# Fitting a minibinder to a Bacillus 3D domain

Let's begin with the surface our binder covers. The target is a 3D domain-containing protein from the Bacillus cereus group, and the patch combines a helix bearing lysine and methionine, short stretches of strand, and loops rich in polar and acidic residues.

Here is the target: MAKAKEEEKAKEIAKAKEEEKAKEVSKNNIQSAKRELTVVATAYTADPSENGTYGGRVLTAMGHDLTANPNMRIIAVDPKVIPLGSKVWVEGYGEAIAGDTGSAIKGNRIDVLMGSKSKAMNWGRQTVKVKIL

And here is our starting minibinder, 91 residues long: QSLLKIKATIYVADEDDEFKPVARLEIEAEDADDFFDLMGDLARRAGLTKAILHGQYRQGGKIHFLKIMVNKNGVVIGERDKSRRILPSEQ

Predicted complex (target, then binder):
């Protein structure tokens, strides 16, 4: 009984330390970003009518399955400006992967993935900072 | 000249902020930019707010997917054009 309670408490403390460490690592990565851009950011969804499908799945340019992961932290970029595969931080969105493209996404323009049309509309169109990590 | 036939669906947010289809139409346009201009004009003249307009057309072995978002003030805030190859099974 006493030993089991002590182990459970130790697990809770270890979990809290892991969460604190993860937050600090994220903060340090943002502060040490290699490059910063100002972009116009809009939003899109994983709706098939916005993207089309391959075998019933909405895929990003890099092959991420958005049908299975509609809330994934992915952005569409101009690869000439932000290389595909880049890890980024987007003001107001968080850390994400530059994993998608679109013919209208050129220059200092991005499109952030949102889980619904409502969330995409609420994001709207805004000028934000992007840090390439 | 040669016009694209674009199949469009207009979605509008309801009271619960859920986007529902309210119209389906076919529109002729010279290209994607012309579609964006025509649909932007339609949205303005129809007084659409909190609307998303999708379009699809086929050209050059590809299917194109177009999107326009219109905010609560009736302003176009997002335009998107994405394409993929037409698969043999889709011919």

Nothing here is measured at the bench; structures and binding outcomes alike come from a model.

Each step applies several swaps to the reference, the best design so far. Swapped residues are always the binder's, and the partners they touch are the target's.

## Tyr11→Phe + Lys50→Glu + Phe65→Leu

Tyr11 rests on target Lys117, Lys50 grazes Met121, and Phe65 covers the target loop from Glu50 to Gly52. With these swaps, predicted affinity falls sharply. No reliable pose emerges, so contacts cannot tell us why.

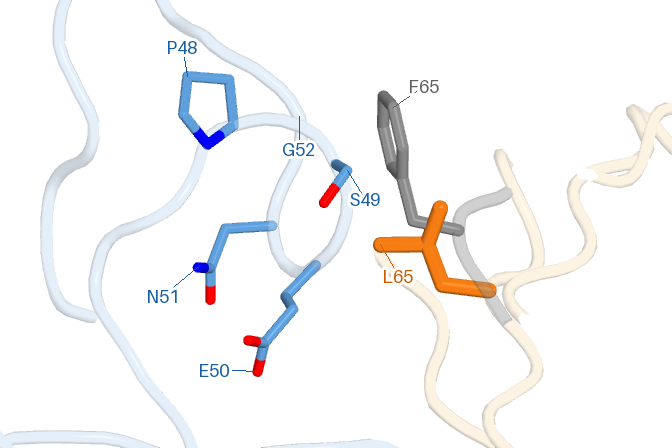
Phe65→Leu beside target Glu50, Asn51 and Gly52, with the old side chain gray, the new orange and target residues blue. Only one of the repeated predictions is pictured each time, with dashes for its possible hydrogen bonds; the text follows the consensus of the predictions, so the two can differ.

## Asp17→Tyr + Glu79→Gln + Arg80→Tyr

Asp17 hydrogen-bonds to target Ser118, and Glu79 brushes Ala104 and Arg109. Arg80 lies against Tyr44, bonds to Asn51 and the Glu50 backbone, and pairs with Asp111. Computed binding goes far down, leaving the pose uncertain. Losing the arginine's network is one plausible cause.

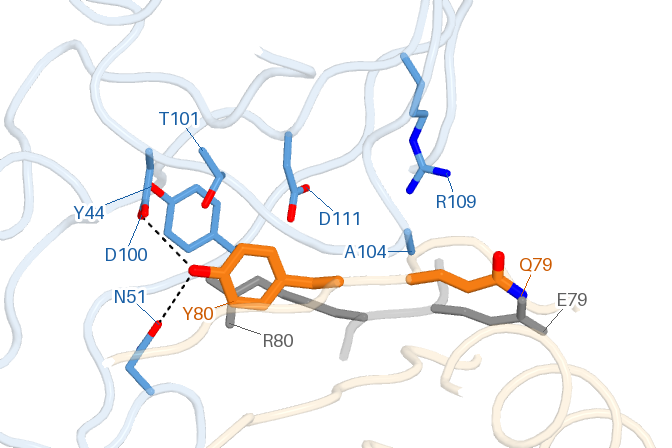
Arg80→Tyr + Glu79→Gln near target Tyr44, Asn51, Arg109 and Asp111.

## Ile52→Leu + Lys82→Arg

Ile52 sits against target Lys117 and Met121; Lys82 touches Asn51 and forms a salt bridge with Asp100. Predicted affinity falls. Both replacements keep those contacts, and Arg82 adds hydrogen bonds to Asn51 and the Leu59 backbone. Binder His54 slips off Glu50, but otherwise the contacts offer little explanation.

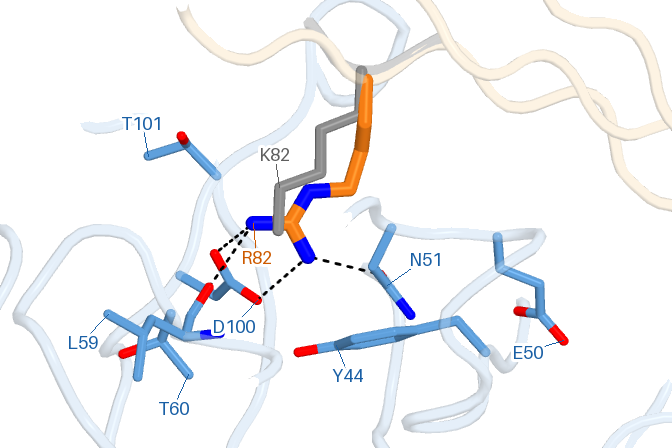
Lys82→Arg with target Asn51, Leu59 and Asp100.

## Phe19→Trp + Ile77→Glu

Phe19 lies along the target helix at Lys117, Ser118 and Met121, while Ile77 meets Gly124 and Arg125. We get a large fall in predicted affinity and no dependable pose. Extra bulk at one packing site, or charge at the other, may be responsible.

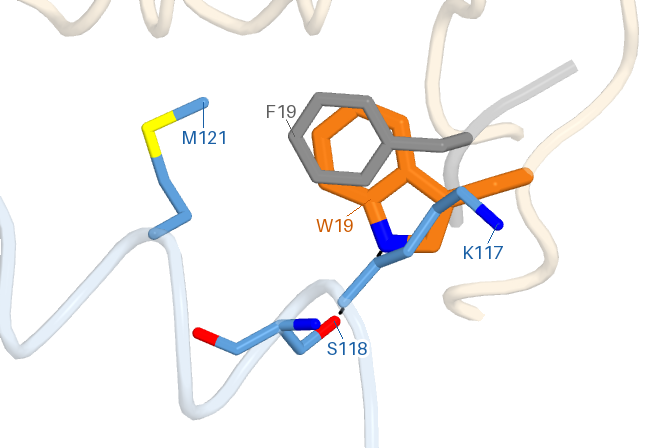
Phe19→Trp beside target Lys117, Ser118 and Met121.

## Arg80→Glu + Lys82→Leu

Arg80 and Lys82 pair with target Asp111 and Asp100, respectively. Computed binding goes down steeply, and the binder cannot be placed with confidence. Removing both positive charges and adding an acid probably suits this acidic patch poorly.

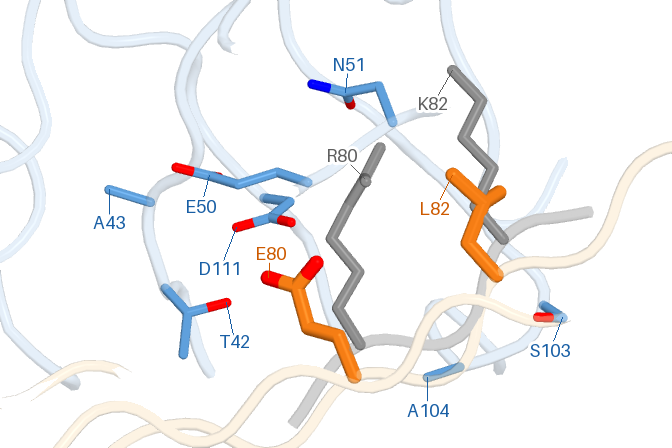
Arg80→Glu + Lys82→Leu near target Glu50, Asn51 and Asp111.

## His54→Ala + Phe65→His + Ile77→Gln

His54 bonds to target Ser49 and touches Glu50, Phe65 covers the same loop, and Ile77 meets Gly124 and Arg125. Here computed binding goes down. His65 keeps the loop contacts and bonds to the Gly52 backbone, but Ala54 scarcely reaches Ser49, and Gln77 trades its packing for a backbone bond to Arg109. Binder Arg80 also loses Asp111. The losses seem to outweigh the new bonds.

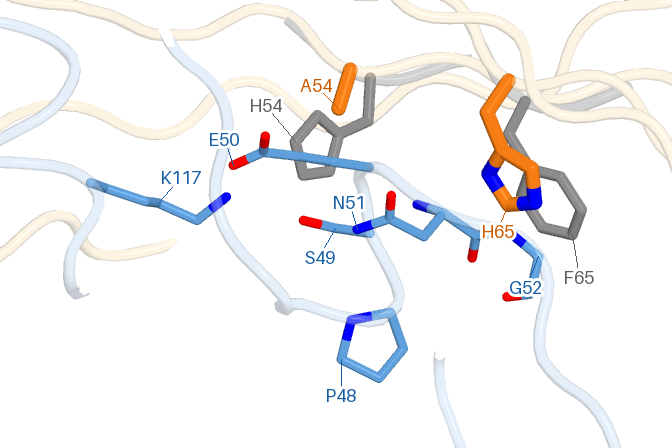
Phe65→His + His54→Ala along target Ser49 to Gly52.

## Met69→Lys + Arg80→His

Met69 nestles against target Ala120 and Met121, and Arg80 holds its network around Asp111. Predicted affinity falls a long way, with no trustworthy pose. We might suspect charge on a nonpolar patch, or histidine's shorter reach.

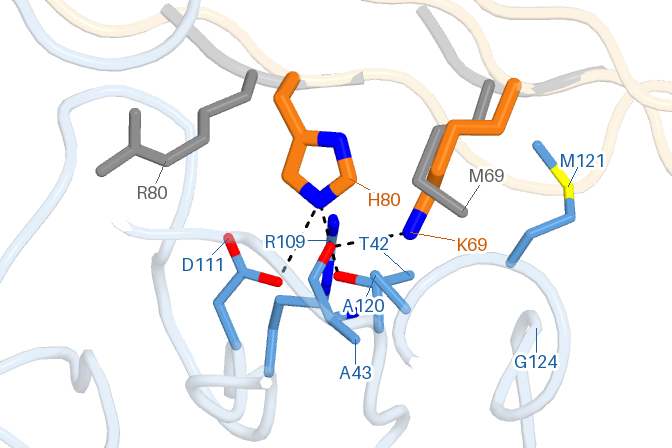
Arg80→His + Met69→Lys with target Asp111, Ala120 and Met121.

## His54→Tyr + Asp81→Phe

His54 contacts target Ser49 and Glu50, while Asp81 bonds to Ser103 through both backbone and side chain. Predicted affinity rises sharply, and this becomes our reference. Binder Tyr54 keeps both partners, now bonds to Glu50, and reaches Lys117; Phe81 retains the backbone bonds to Ser103. The larger ring at 54 may help by spanning loop and helix, though we cannot separate the two swaps.

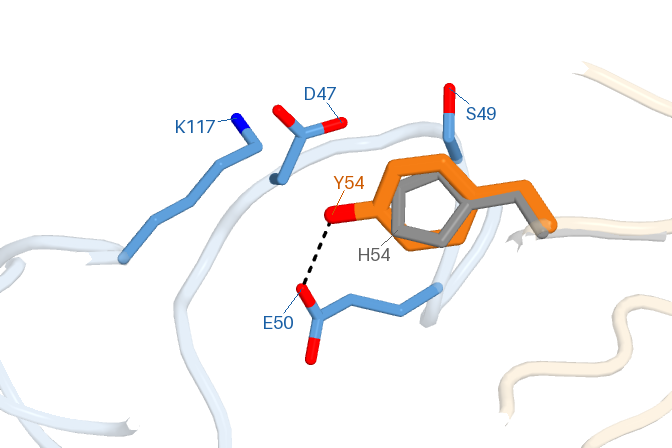
His54→Tyr among target Ser49, Glu50 and Lys117.

## Phe65→Leu + Ile77→Trp

In this reference, Phe65 touches target Asn51 and Gly52, and Ile77 touches Gly124. Computed binding goes down. Leu65 exchanges Gly52 for Glu50, while Trp77 adds Arg125. Perhaps a flat ring fits the glycine better, but the contacts leave the cause open.

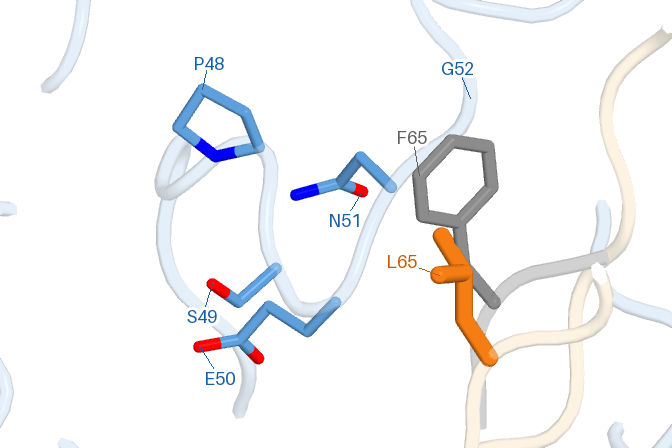
Phe65→Leu against target Glu50, Asn51 and Gly52.

## Ala51→Arg + Met69→Phe + Arg80→Tyr + Phe81→Trp

Ala51 grazes target Met121, Met69 presses against it, Arg80 pairs with Asp111, and Phe81 holds Ser103. The result is a steep fall in predicted affinity, without a credible pose. Crowding or the lost salt bridge could each contribute.

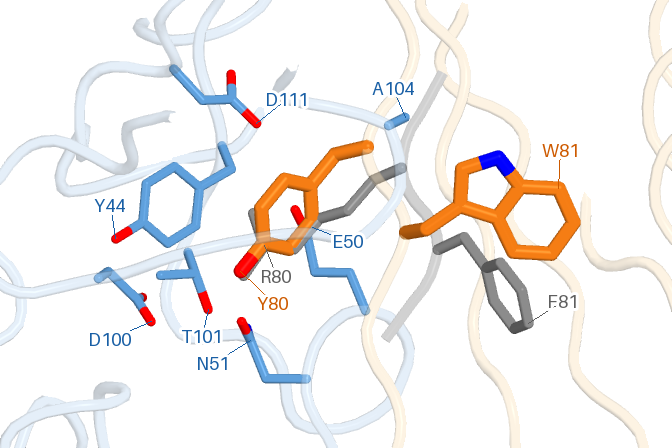
Arg80→Tyr + Phe81→Trp, laid onto the earlier design's pose, near target Tyr44, Asn51 and Asp111.

## Tyr11→Glu + Lys67→Arg + Val70→Ile

Tyr11 leans on target Lys117, Lys67 engages Glu50 and the Ala43 backbone, and Val70 skims Met121. Computed binding goes up, and we carry all three forward. Glu11 forms a salt bridge with Lys117, while Arg67 and Ile70 preserve the old contacts. Binder Tyr54 moves its hydrogen bond from Glu50 to Lys117. The new charge pair is a likely contributor, though it is not tested alone.

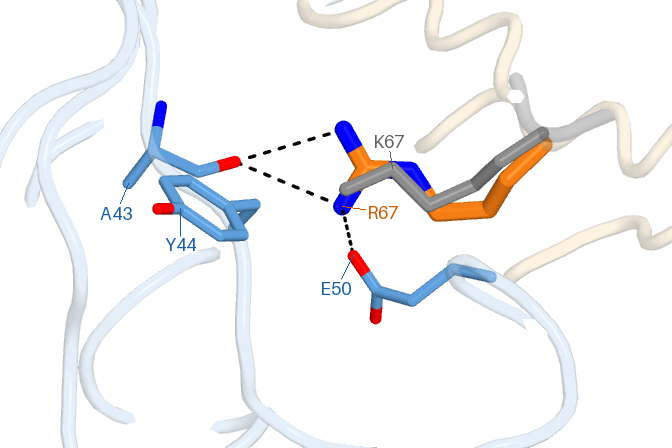
Lys67→Arg with target Ala43, Tyr44 and Glu50.

## Tyr54→Gly + Leu66→Glu

Binder Tyr54 links target Ser49 and Glu50 with Lys117; Leu66 only brushes Ser49. Predicted affinity falls heavily. Neither replacement keeps a stable contact, and binder Arg80 and Lys82 lose packing against that loop. Removing the ring probably leaves a gap, and glycine may also weaken the strand.

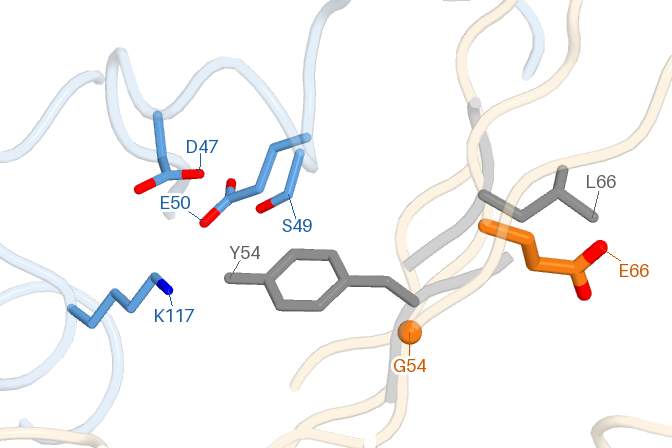
Tyr54→Gly + Leu66→Glu near target Ser49, Glu50 and Lys117.

## Tyr54→Lys + Phe65→Gln + Ile77→Gln

The two rings cover target Ser49 through Gly52, and Ile77 meets Met121 and Gly124. Computed binding goes down by a wide margin, and the pose is unresolved. Flexible polar side chains may be poor substitutes for these packing surfaces.

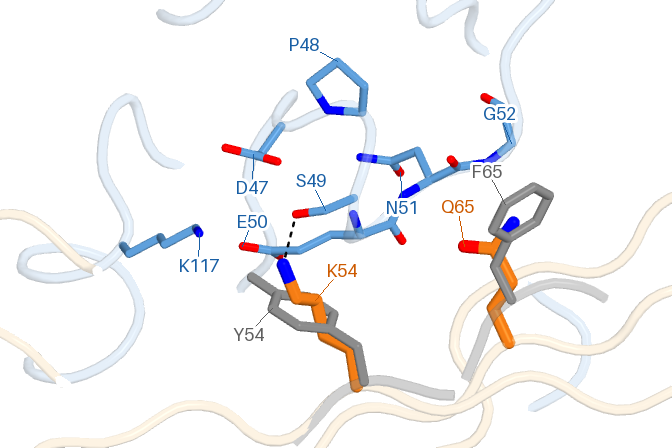
Tyr54→Lys + Phe65→Gln beside target Ser49 to Gly52 and Lys117.

## Asp16→Asn + Ala51→Val + Phe81→Met + Ser83→Pro

Asp16 and Ser83 have no lasting partner, Ala51 grazes target Met121, and Phe81 holds Ser103. Predicted affinity rises, giving us a new reference. Met81 reaches Glu50 while its backbone bonds to Ser103. Asn16 stays free, and Val51 and Pro83 make only glancing contact.

Binder Phe19, Ile52 and Met69 gain packing on the target helix, while Arg80 leaves its old network. Closer helix packing or a loop stiffened by proline might explain the gain.

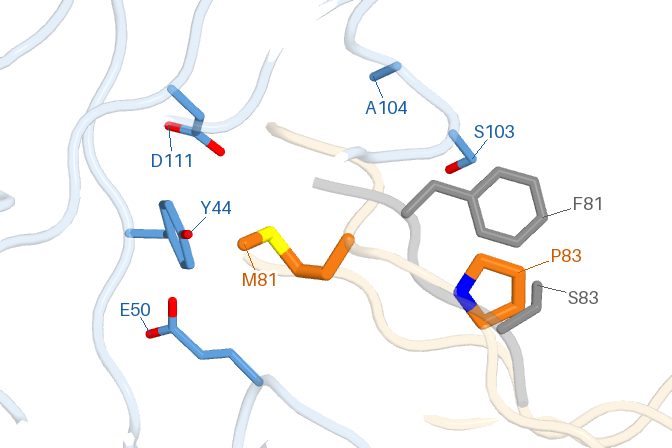
Phe81→Met + Ser83→Pro with target Glu50 and Ser103.

## Phe65→Glu + Lys82→Thr

Phe65 covers target Glu50 to Gly52, and Lys82 pairs with Asp100. Computed binding goes down sharply, and the binder shifts. Glu65 finds no stable partner, and Thr82 merely skims Gly102 and Ser103. Lost packing, a lost salt bridge and repulsion from Glu50 are all plausible causes.

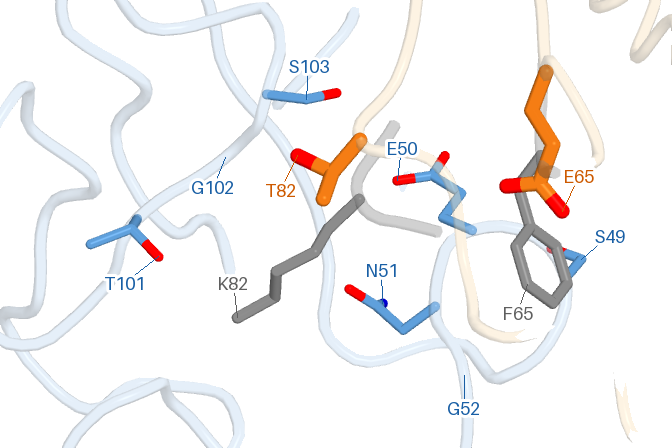
Lys82→Thr + Phe65→Glu near target Glu50, Asn51, Gly102 and Ser103.

## Tyr54→Trp + Ile77→Leu + Arg84→Asn

Binder Tyr54 rests on Ser49 and Glu50, and Ile77 on Gly124 and Arg125. Arg84 touches Gly52 and the target's own Tyr54, and bonds to the Thr53 backbone. Predicted affinity falls greatly. In a shifted pose, Trp54 keeps only Glu50, Leu77 only Gly124, and Asn84 only Gly52, suggesting that shape and reach matter here.

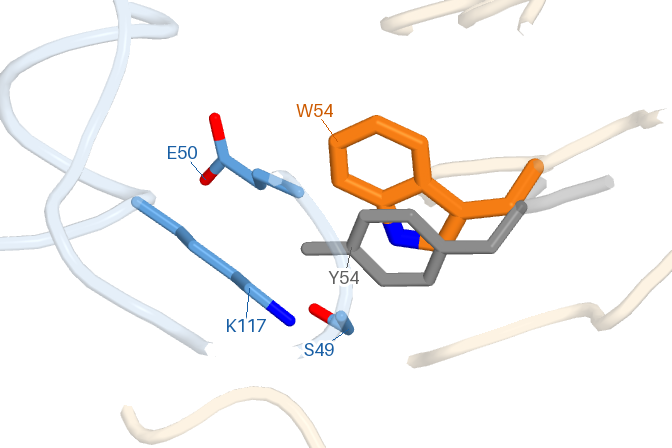
Tyr54→Trp beside target Ser49, Glu50 and Lys117.

## Glu11→His + Lys50→Pro + Ile77→Val + Arg80→Asp

Glu11 pairs with target Lys117, Lys50 grazes Met121, and Ile77 meets Gly124 and Arg125. Arg80 by now just brushes Ser103 and Ala104. Computed binding holds about level, so the reference stays.

His11 loses the salt bridge and Val77 loses Arg125. However, Pro50 settles against Met121, and Asp80 bonds to the Ser103 and Ala104 backbone despite the like charge of nearby Asp111. Gains and losses may cancel, and Arg80 seems more replaceable once its network is gone.

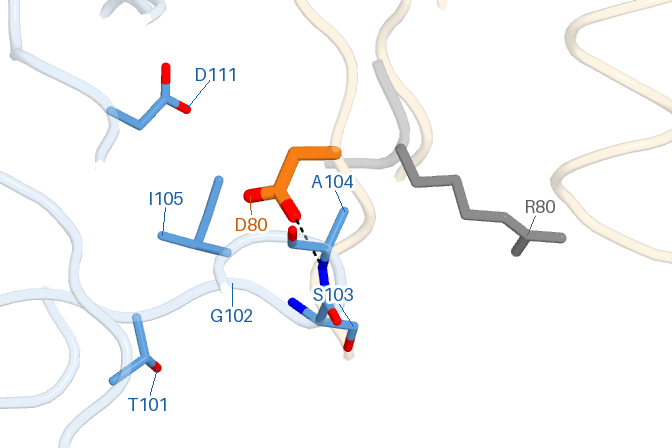
Arg80→Asp among target Gly102 to Ile105 and Asp111.

## Glu11→Asp + Phe19→Leu + Val51→Ala + Arg80→Leu

Glu11 and Phe19 hold the target helix, while Val51 and Arg80 touch the target only lightly. Predicted affinity falls steeply, and no convincing pose remains. Shortening several side chains that face the helix may loosen the fit.

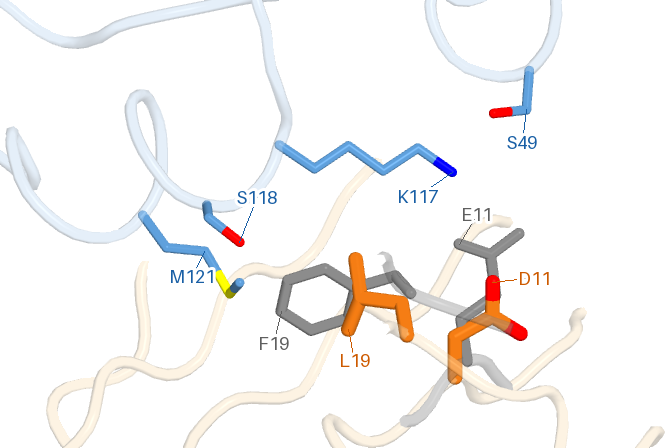
Phe19→Leu + Glu11→Asp with target Lys117, Ser118 and Met121.

## Lys50→Ala + Ile77→Lys + Glu79→Arg

Lys50 skims target Met121, and Ile77 meets Gly124 and Arg125. Glu79 bonds to Thr42 and pairs with Arg109, though it sits close to acidic Asp111. Computed binding goes far down. Arg79 gains Tyr44, Asn51 and a salt bridge with Asp111, but gives up Thr42 and Arg109. Lys77 moves over to Thr42, and Ala50 still skims Met121. The new contacts apparently fail to repay the lost ones.

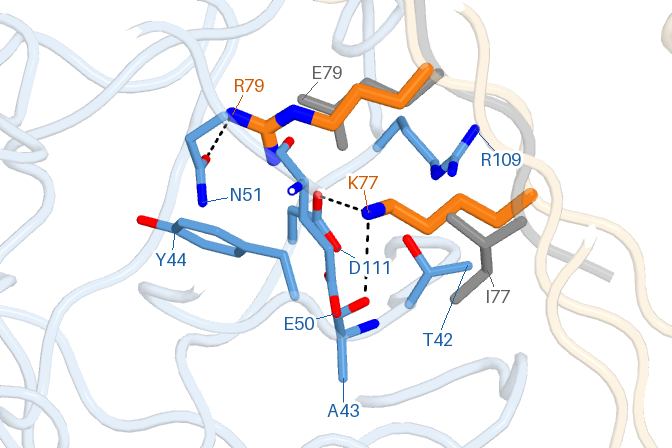
Glu79→Arg + Ile77→Lys near target Thr42, Arg109 and Asp111, with the old binder laid onto the new pose.

## The final design and what the target wants

Our best design carries Tyr11→Glu + Asp16→Asn + Ala51→Val + His54→Tyr + Lys67→Arg + Val70→Ile + Asp81→Met + Ser83→Pro. Its predicted affinity is far above that of the start, and its interface is modelled with confidence.

Here is its sequence: QSLLKIKATIEVADENDEFKPVARLEIEAEDADDFFDLMGDLARRAGLTKVILYGQYRQGGKIHFLRIMINKNGVVIGERMKPRRILPSEQ

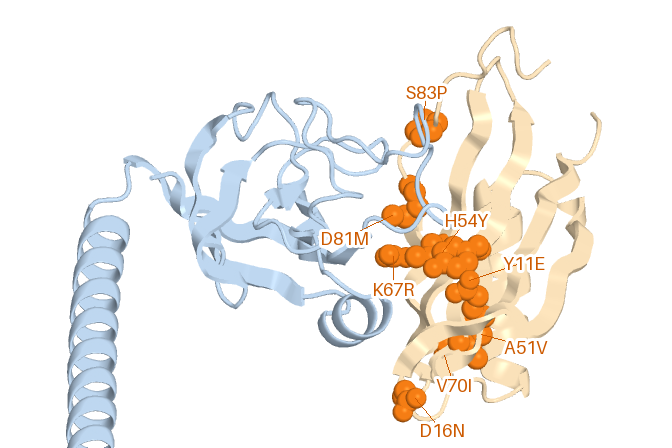
The whole final complex, with the target pale blue, the binder pale orange and side chains that differ from the start as orange spheres.

So what do the predictions favor? The swaps come in groups, so these lessons are inferences. Against the target helix, they favor hydrophobic packing from binder Phe19, Ile52 and Met69, with Glu11 pairing with target Lys117. Over the target loop from Ser49 to Gly52, they favor tyrosine at binder position 54 and phenylalanine at 65, with a positive side chain at 67 facing Glu50.

Further along the binder, the favored design has Ile77 against Gly124 and Arg125, Glu79 paired with Arg109, Lys82 paired with Asp100, and a long Arg84 reaching the Thr53 backbone. Position 81 accepts a hydrophobic side chain while its backbone bonds to Ser103.

The predictions argue against stripping the rings at 54 and 65, resizing Phe19, putting charged or polar residues at 69 or 77, and replacing Arg80 while it still holds Asp111. They also caution us that an added hydrogen bond or salt bridge need not raise computed binding when existing packing is lost along the way.